# Redesigning a nanobody loop against a Lactococcus regulator of proteolysis

The surface that this binder covers is a compact patch made of helices and the loops between them. Greasy side chains form its middle, and polar and charged residues line its edges, so a binder there has to bury hydrophobic groups while satisfying hydrogen bonds and charges around them. The target is the negative regulator of proteolysis from Lactococcus, possibly one domain of it, and the binder is a nanobody, a single antibody domain that binds through three loops, CDR1 to CDR3. The structures here are models, and every verdict on binding likewise rests on a computed prediction about the interface, not on a measurement.

Target sequence: MIKVYYRNSCNSSKQALAWFEKYNIDVEKLKINKITKTELIKTLSLSDKGLKEIVKRSNKANSKAMKQITSLKEMSFNDGITTLLEHPSLLQTPIILEGDKFLVGYNADEIRQFLPPEYRRKALR

Starting nanobody sequence: QVQLQESGGGLVQPGGSLRLSCAASGLRVSISIMGWFRQAPGKEREFVAMIRGSDGSTDYADSVKGRFTISRDNGKNTVYLQMDSLKPEDTAVYYCAAGFQGFRSDTTPSGYASWGQGTQVTVSS

Modelled complex:
């Protein structure tokens, strides 16, 4: 089952959910504050960019959020993960997970990794 | 779920060599931060060496520089610690650890998310 962690105010979240709806792909929609430590660690384990990939860009955040994101880089893993769980507003949305597949943010090419096998067979044309 | 399994410990004479292995599952060593720590009786767990998955860069504790070499085999998803010129003070349980990019320097145990069970190294005449 594909999980989509989203935020209502996020355009990228809206784009991803609309894409899944367009292709009739059932997903579990979860607000970002429902994300667990296990799911954050899973996302990090799949990311070659690590923390940088899962947080909002600092130039888009308000000054308080920007300060918190900057301070994460000076935290140990344990403190950093605790901070993200306490302040999920610091996370980039959507976070999309299915087994060993993940996507953070919306990307029209990369989201195609979640297409069912029947679409992949036909997409070879 | 991340699992780390160390092997290669044993009894060796001063001046001897050992090679430790850490087989990983549930993460890719090629994109993770991998480290070795050790703990002698009555002491705190101390940093030995680390290798960054993204660029292969390494750091070593001063006490082991020039004698120990961390390396990896991405195809086997395994990290190694080659220990040469062993001294009695190298006697300890050696632990493999895994972490993720973007958090503070990983010379402390709090910087790592997952740990192996350890392998005993004993350097004695």
């Amino acid at each position: 089952m594909i999980k989509v962690y989203y935020r209502n105010s996020c355009n990228s979240s809206k784009q991803a959910l609309a894409w899944f709806e367009k292709y009739n792909i059932d997903v579990e929609k979860l607000k970002i504050n429902k994300i667990t430590k296990t799911e954050l660690i899973k996302t990090l384990s799949l990311s070659d960019k690590g923390l940088k990939e899962i947080v909002k860009r600092s130039n888009k955040a308000n000054s308080k959020a920007m300060k918190q994101i900057t301070s994460l880089k000076e935290m140990s893993f344990n403190d950093g993960i605790t901070t993200l769980l306490e302040h999920p507003s610091l996370l980039q949305t959507p976070i999309i997970l299915e087994g060993d597949k993940f996507l953070v943010g919306y990307n029209a090419d990369e989201i195609r990794q979640f297409l069912p096998p029947e679409y992949r067979r036909k997409a070879l044309r | 779920q991340v699992q780390l399994q160390e092997s290669g410990g044993g009894l060796v004479q001063p001046g001897g060599s050992l090679r430790l292995s850490c087989a990983a599952s549930g993460l890719r060593v090629s994109i993770s931060i991998m480290g070795w720590f050790r703990q002698a009786p009555g002491k705190e767990r101390e940093f030995v060496a680390m290798i960054r998955g993204s660029d292969g860069s390494t750091d070593y504790a001063d006490s082991v520089k020039g004698r120990f070499t961390i390396s990896r085999d991405n195809g086997k998803n395994t990290v190694y610690l080659q220990m040469d010129s062993l001294k009695p003070e190298d006697t300890a349980v050696y632990y493999c650890a895994a972490g993720f990019q973007g958090f503070r320097s990983d010379t402390t145990p709090s910087g790592y998310a997952s740990w192996g069970q350890g392998t005993q190294v004993t350097v004695s005449s």

Residues are numbered sequentially along each chain, not by an antibody scheme.

In the starting model, CDR3 did most of the work. The binder's F100 lay against target I41, L44, S45 and F77, and its F103 sat among L44, L51, S76, F77 and G80. Three stretches of CDR3 backbone paired with target backbone: Q101 with L51, R104 with K73 and M75, and S110 with F77 and N78. The Q101 side chain also hydrogen-bonded to the backbone of D48, A113 touched F77, and from CDR1, I31 reached L46 and D48. Each candidate below is compared with the parent, meaning the best design up to that point.

## R28→E/F100→L

The first candidate changed R28 in CDR1 to glutamate and F100 in CDR3 to leucine. It underperformed the parent in silico by a wide margin, and the parent was kept. In the parent, R28 only grazed target L46, while F100 filled the greasy area around I41, L44, S45 and F77. The model could not place the mutated binder with confidence, so its new contacts cannot be read. Leucine is smaller than phenylalanine and lacks the aromatic ring, which may have weakened the hydrophobic contact, but the two mutations were not separated.

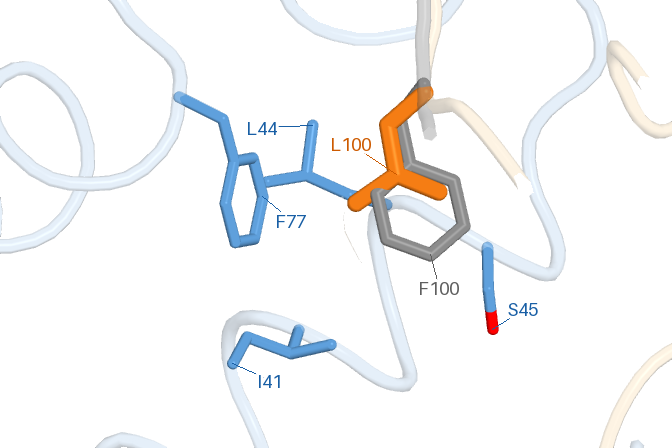
Close-up of F100→L, with the old side chain in gray, the new one in orange and target residues I41, L44, S45 and F77 in blue. Here and below, any dashes link polar atoms that lie close in one sampled model; only those that persist from model to model count as bonds in the text.

## G102→V/S110→N

Here both mutations fell in CDR3: G102 became valine and S110 became asparagine. The candidate scored far below the parent, which stayed in place. G102 had sat close to target L51 and K73 with only slight contact, and the backbone of S110 had paired with F77 and N78. Again no reliable placement came out of the model. Valine adds bulk where glycine had none, a possible source of crowding, though S110→N could equally have contributed.

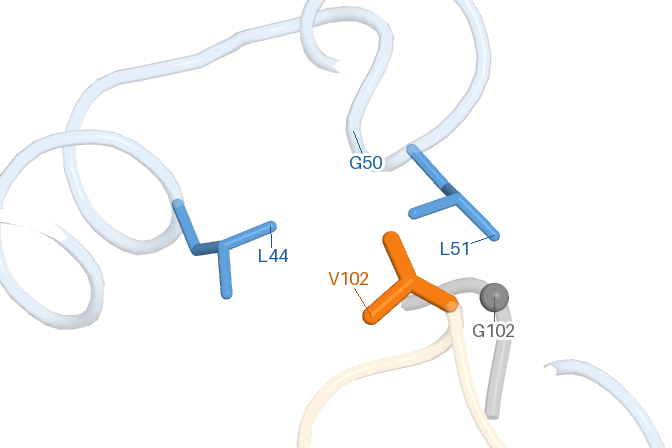
Close-up of G102→V, with target residues L44, G50 and L51.

## G102→S/R104→Y

This candidate paired G102→S with R104→Y, also in CDR3. The model rated it much less likely to bind than the parent, so neither mutation was carried forward. R104 had combined backbone pairing to target K73 and M75 with side-chain contact to E74 and M75. Tyrosine gives up the positive charge that suited the acidic E74, which may have mattered. With no trustworthy pose, the contacts cannot settle whether position 102 or 104 was responsible.

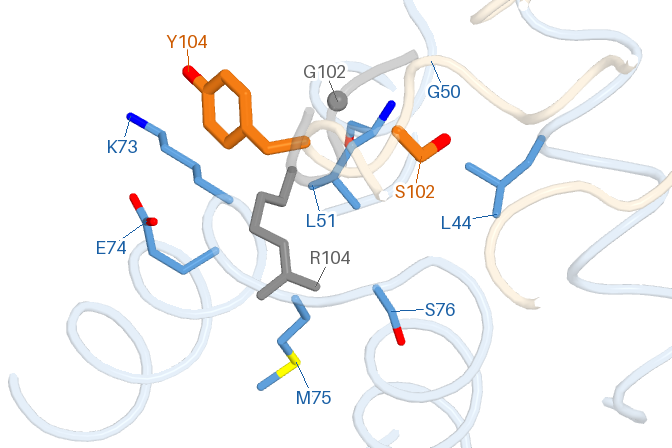
Close-up of R104→Y and G102→S, with target residues L44, G50, L51, K73, E74, M75 and S76.

## Q101→E/S110→I

Next, Q101 became glutamate and S110 became isoleucine. The pair was predicted to bind worse than the parent, which remained unchanged. This time the binder was placed, and the losses can be read. E101 kept only a slight contact with target L51, without the hydrogen bond to the D48 backbone or the backbone pairing with L51. I110 likewise lost its pairing with F77 and N78. Contacts from I31 to L46, F100 to I41 and F103 to S76 disappeared too. Glutamate's negative charge near the acidic D48 is one plausible cause, but the effects of the two mutations are mixed.

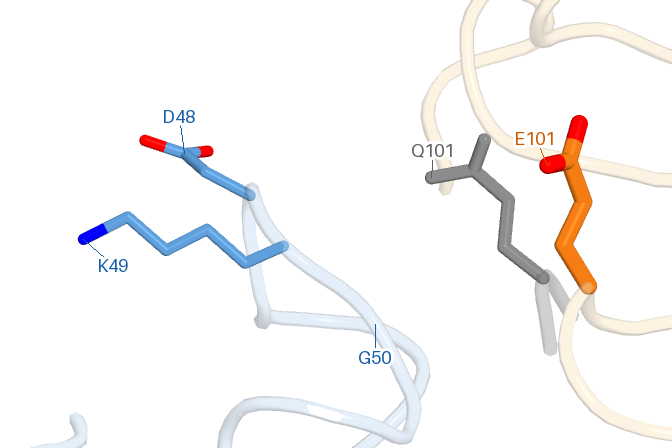
Close-up of Q101→E, with target residues D48, K49 and G50.

## F100→L/S110→V

F100→L returned, now alongside S110→V. The candidate scored far below the parent and was not adopted. In the parent, F100 covered target I41, L44, S45 and F77, while the S110 backbone paired with F77 and N78. The model gave no dependable position for either replacement. The loss of aromatic surface at 100 is again a reasonable suspect, but S110→V changed a second contact region at the same time.

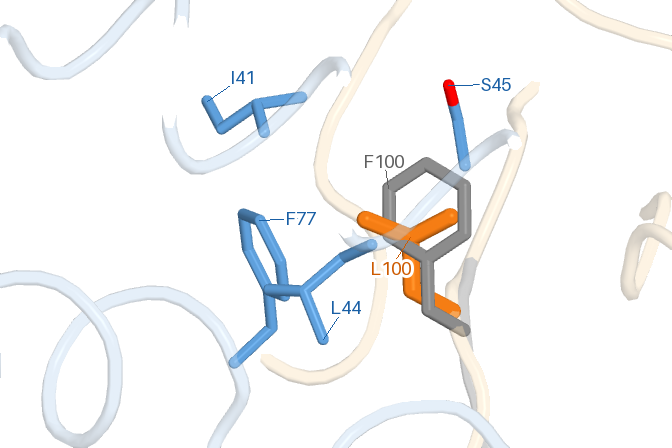
Close-up of F100→L, with target residues I41, L44, S45 and F77.

## S110→Y/A113→F

This candidate placed two aromatic residues near the end of CDR3, tyrosine at 110 and phenylalanine at 113. It underperformed in silico by a large margin, and the parent stood. F113 did gain hydrophobic contact, reaching target I41 as well as F77. Y110, however, lost the backbone pairing with F77 and N78 and kept only light contact with them and S76, while I31 came away from L46. The bulk of tyrosine may have pushed the loop out of register, so that added greasy contact did not compensate.

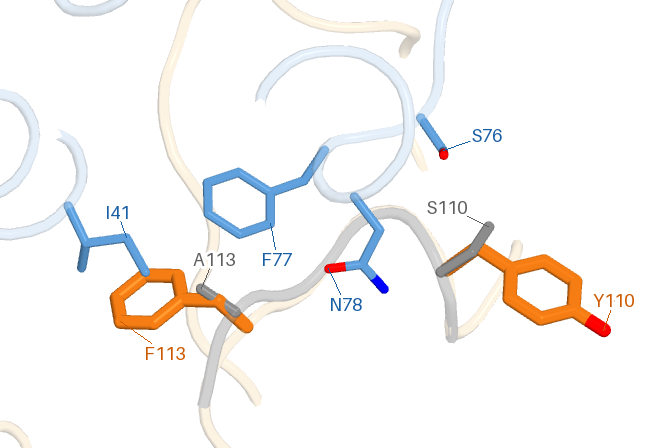
Close-up of S110→Y and A113→F, with target residues I41, S76, F77 and N78.

## R104→P/T107→N

In this CDR3 pair, R104 became proline and T107 became asparagine. The candidate outperformed the parent in silico, and both mutations were carried forward. P104 lost the backbone pairing with target K73 and M75 but lay against K73, E74 and M75. T107 had no steady contact with the target, and neither did N107. S110 gained contact with S76, while F103 lost S76 and G80. Removing a positive charge beside K73 may have helped, but the contacts, with losses as well as gains, do not fully explain the result.

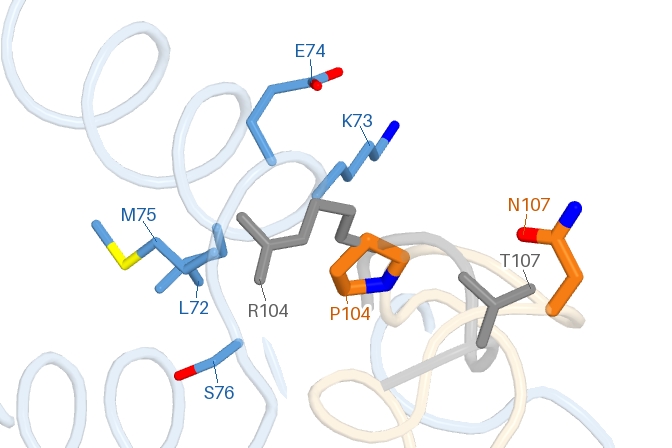
Close-up of R104→P and T107→N, with target residues L72, K73, E74, M75 and S76.

## I31→T/P104→S/S105→G

Three mutations came together on the new parent: I31→T in CDR1, and P104→S and S105→G in CDR3. The candidate scored above the parent, and all three were kept. S104 restored backbone pairing with target M75, and its small polar side chain hydrogen-bonded to the backbone of K73 while still touching E74. T31 gave up L46 but stayed against D48, and position 105 had no steady contact before or after. Elsewhere, the Q101 side chain bonded to the D48 backbone and F103 regained S76 and G80, at the cost of its contact with L44. The new hydrogen bonds at 104 are a likely contribution, though not an isolated one.

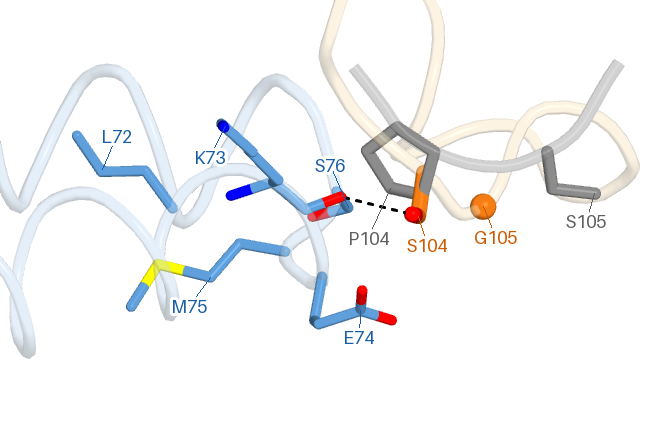
Close-up of P104→S and S105→G, with target residues L72, K73, E74, M75 and S76.

## F100→L/F103→M/S110→T

This candidate replaced both CDR3 phenylalanines, F100 with leucine and F103 with methionine, and changed S110 to threonine. It was predicted to bind far worse than the parent and was set aside. The two rings had covered much of the greasy patch, F100 over target I41, L44, S45 and F77, and F103 over L51, S76, F77 and G80. The model found no convincing pose for the mutant. Losing two aromatic side chains at once is the simplest explanation, with S110→T as a further unknown.

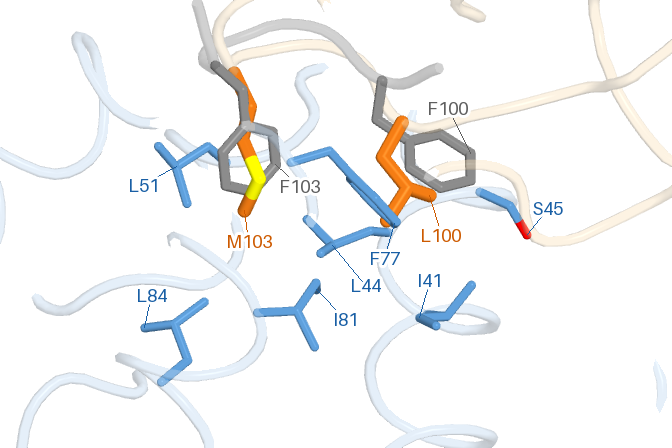
Close-up of F103→M and F100→L, with target residues I41, L44, S45, L51, F77, I81 and L84.

## T31→I/S104→R

Here positions 31 and 104 went back to their starting residues, isoleucine and arginine, on the otherwise current parent. The model rated the candidate much less likely to bind, and T31 and S104 stayed. I31 regained target L46 and held on to D48, so the greasy contact in CDR1 grew. R104 kept its pairing with M75 and touched E74, but the side-chain hydrogen bond to the K73 backbone was gone. Arginine's charge close to K73 may also have been unfavorable. The result argues against the pair, not against either residue alone.

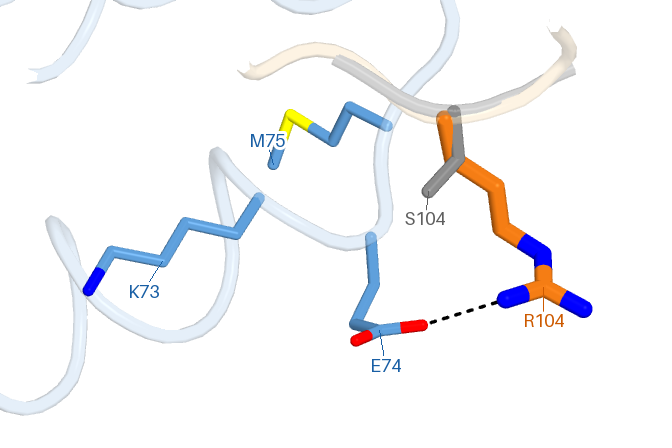
Close-up of S104→R, with target residues K73, E74 and M75.

## L27→M/R28→Y

Two neighbors in CDR1 changed: L27 to methionine and R28 to tyrosine. The candidate fell far below the parent in silico, and neither mutation was retained. By this stage R28 formed a salt bridge with target D48 and a side-chain hydrogen bond to the backbone of L46. Y28 had neither, and made only slight contact with S45 and D100. M27 grazed S45 much as L27 had. The lost positive charge opposite D48 is the likeliest cause.

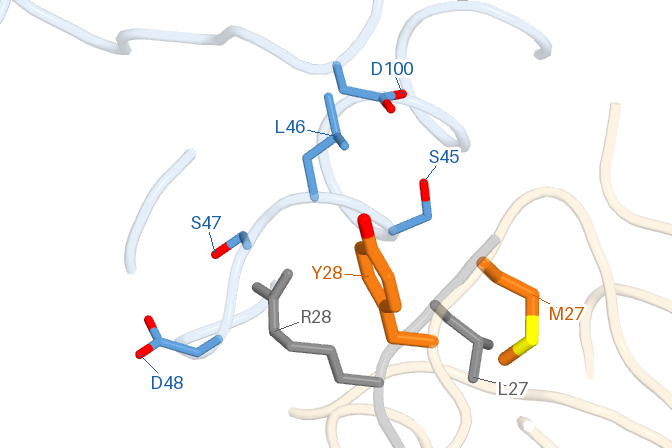
Close-up of R28→Y and L27→M, with target residues S45, L46, S47, D48 and D100.

## R52→N/D106→L

This candidate combined R52→N in CDR2 with D106→L in CDR3. It was predicted to bind better than the parent, and both mutations were carried forward. None of the four side chains involved, old or new, had a steady contact with the target. Elsewhere, S110 gained a hydrogen bond to target S76, while Q101 lost its side-chain bond to the D48 backbone. These small shifts do not clearly account for the gain.

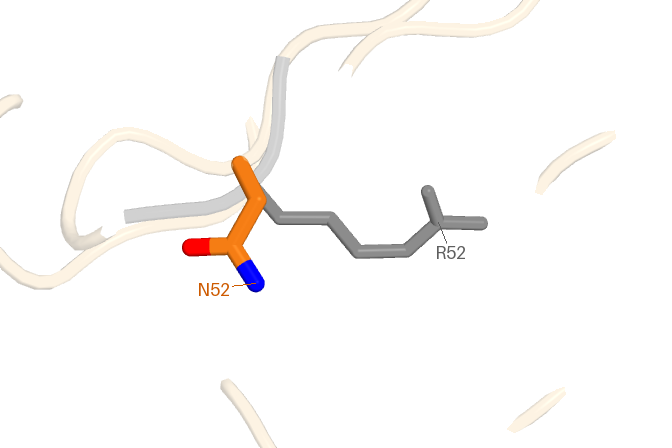
Close-up of R52→N, where no target residue is close enough to be drawn.

## R28→N/T31→S/G111→P

Two CDR1 mutations, R28→N and T31→S, joined G111→P in CDR3. The trio scored far below the parent, which was kept. S31 gained a hydrogen bond to the backbone of target S45 and still touched D48, but N28 lost all steady contact, including R28's hydrogen bonds to the backbones of L46 and S47. F103 drew away from S76 and G80, and the G26 backbone lost its bond to S45. Asparagine is shorter than arginine and uncharged, which fits the loss at 28. The effect of proline at 111 cannot be separated out.

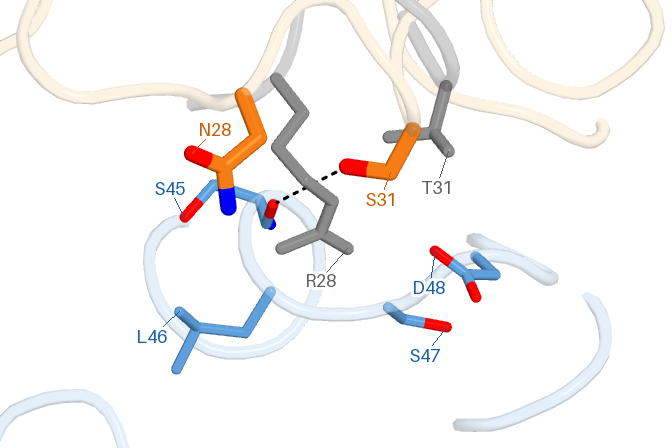
Close-up of T31→S and R28→N, with target residues S45, L46, S47 and D48.

## S104→G/L106→Y

In CDR3, S104 became glycine and L106 became tyrosine. The candidate underperformed the parent in silico, and the parent was unchanged. G104 still paired with the backbone of target M75, but the side-chain hydrogen bond to the K73 backbone and the contact with E74 were gone, as expected for a residue with no side chain. Position 106 had no steady target contact in either form, so any influence of tyrosine there is not visible in the contacts.

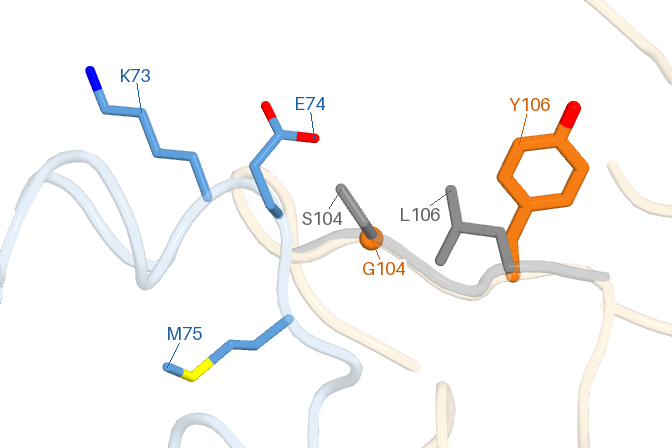
Close-up of S104→G and L106→Y, with target residues K73, E74 and M75.

## R28→K/G102→W/A113→P

This candidate carried R28→K in CDR1, with G102→W and A113→P in CDR3. By the model it was much less likely to bind than the parent, and none of the three was kept. Lysine preserves the positive charge at 28, but tryptophan puts a very large side chain where glycine had lain close to target L51 and K73. That bulk may have been disruptive. The binder could not be placed reliably, so proline at 113, where alanine had touched F77, remains a possible cause too.

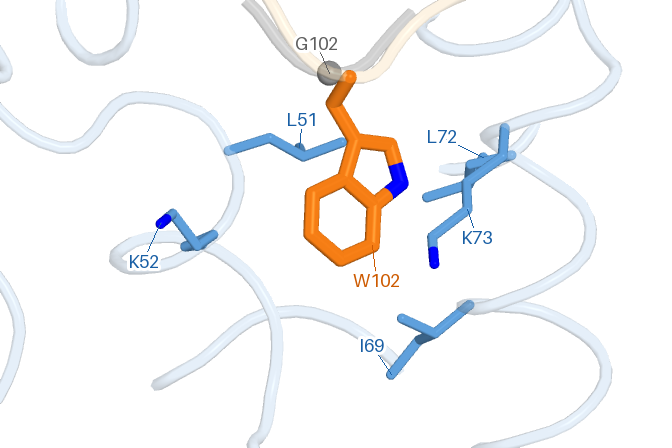
Close-up of G102→W, with target residues L51, K52, I69, L72 and K73.

## F100→L/S104→R

The last candidate joined F100→L with S104→R. It scored far below the parent, which therefore stood. L100 still touched target L44, S45 and F77 but no longer reached I41, consistent with its smaller size. R104 gained a salt bridge with E74 and kept its pairing with M75, yet lost the side-chain hydrogen bond to the K73 backbone. S110 also lost its bond to S76 and its contact with N78. The added salt bridge evidently did not offset the rest in the prediction.

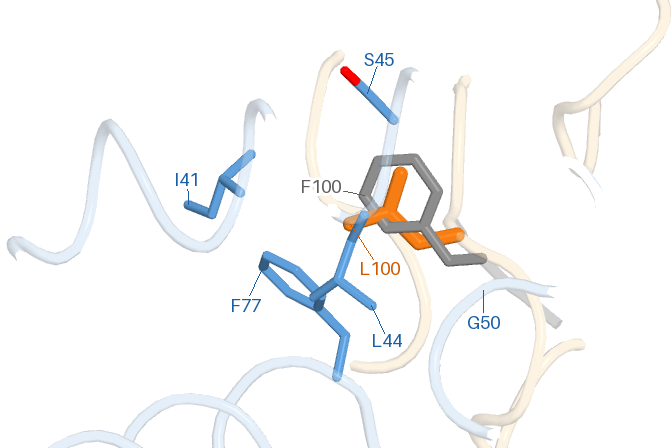
Close-up of F100→L, with target residues I41, L44, S45, G50 and F77.

## The best design

The overall best was the parent left standing after R52→N/D106→L. It differs from the start by I31→T, R52→N, R104→S, S105→G, D106→L and T107→N, and is predicted to bind far better than the starting design, with a confidently modelled interface.

Final nanobody sequence: QVQLQESGGGLVQPGGSLRLSCAASGLRVSTSIMGWFRQAPGKEREFVAMINGSDGSTDYADSVKGRFTISRDNGKNTVYLQMDSLKPEDTAVYYCAAGFQGFSGLNTPSGYASWGQGTQVTVSS

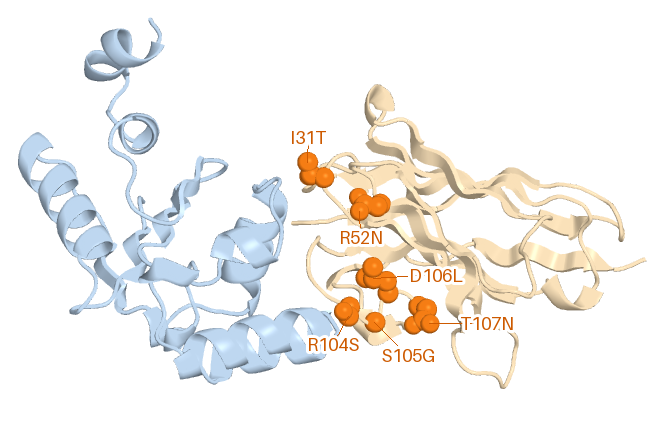
The whole final complex, with the target in pale blue, the binder in pale orange and the side chains that differ from the start as orange spheres.

## What this target wants from a binder

The predictions favor large aromatic side chains in the middle of CDR3. Phenylalanine at 100 covers target I41, L44, S45 and F77, and every candidate with leucine there fell far behind, though always with another mutation present. F103 complements it over L51, S76, F77 and G80. Its one replacement, methionine, came with two other changes, so the case for keeping it is weaker.

Around that core, they favor small residues that let the loop backbone pair with the target. Serine at 110 serves F77 and N78, and asparagine, isoleucine, valine, tyrosine and threonine all appeared in losing candidates. Glycine at 102 lies close to L51 and K73, and valine, serine and tryptophan fared no better there. None of these changes was tested alone. Alanine at 113 fits beside F77, and the wider contact made by phenylalanine did not rescue its candidate.

At 104, a small polar side chain looks best: serine reaches the K73 backbone and E74 while the loop pairs with M75. Proline improved on arginine in a paired change, and glycine lost the side-chain contacts. Arginine's attraction to E74 was not enough in the combinations seen.

In CDR1, the safest choice is arginine at 28, close to the acidic D48 and able to bond to the backbones of L46 and S47. Threonine at 31 is favored less firmly, since it always changed together with other residues. At 101, glutamine is preferable to glutamate near D48, although its side-chain bond there seems dispensable, as the best design lacks it.

Things to avoid are trimming the aromatic core, adding bulk where the loop runs close to the target, and judging a mutation by one new contact. Changes at 52, 105, 106 and 107 accompanied gains without touching the target steadily, so their individual value remains open.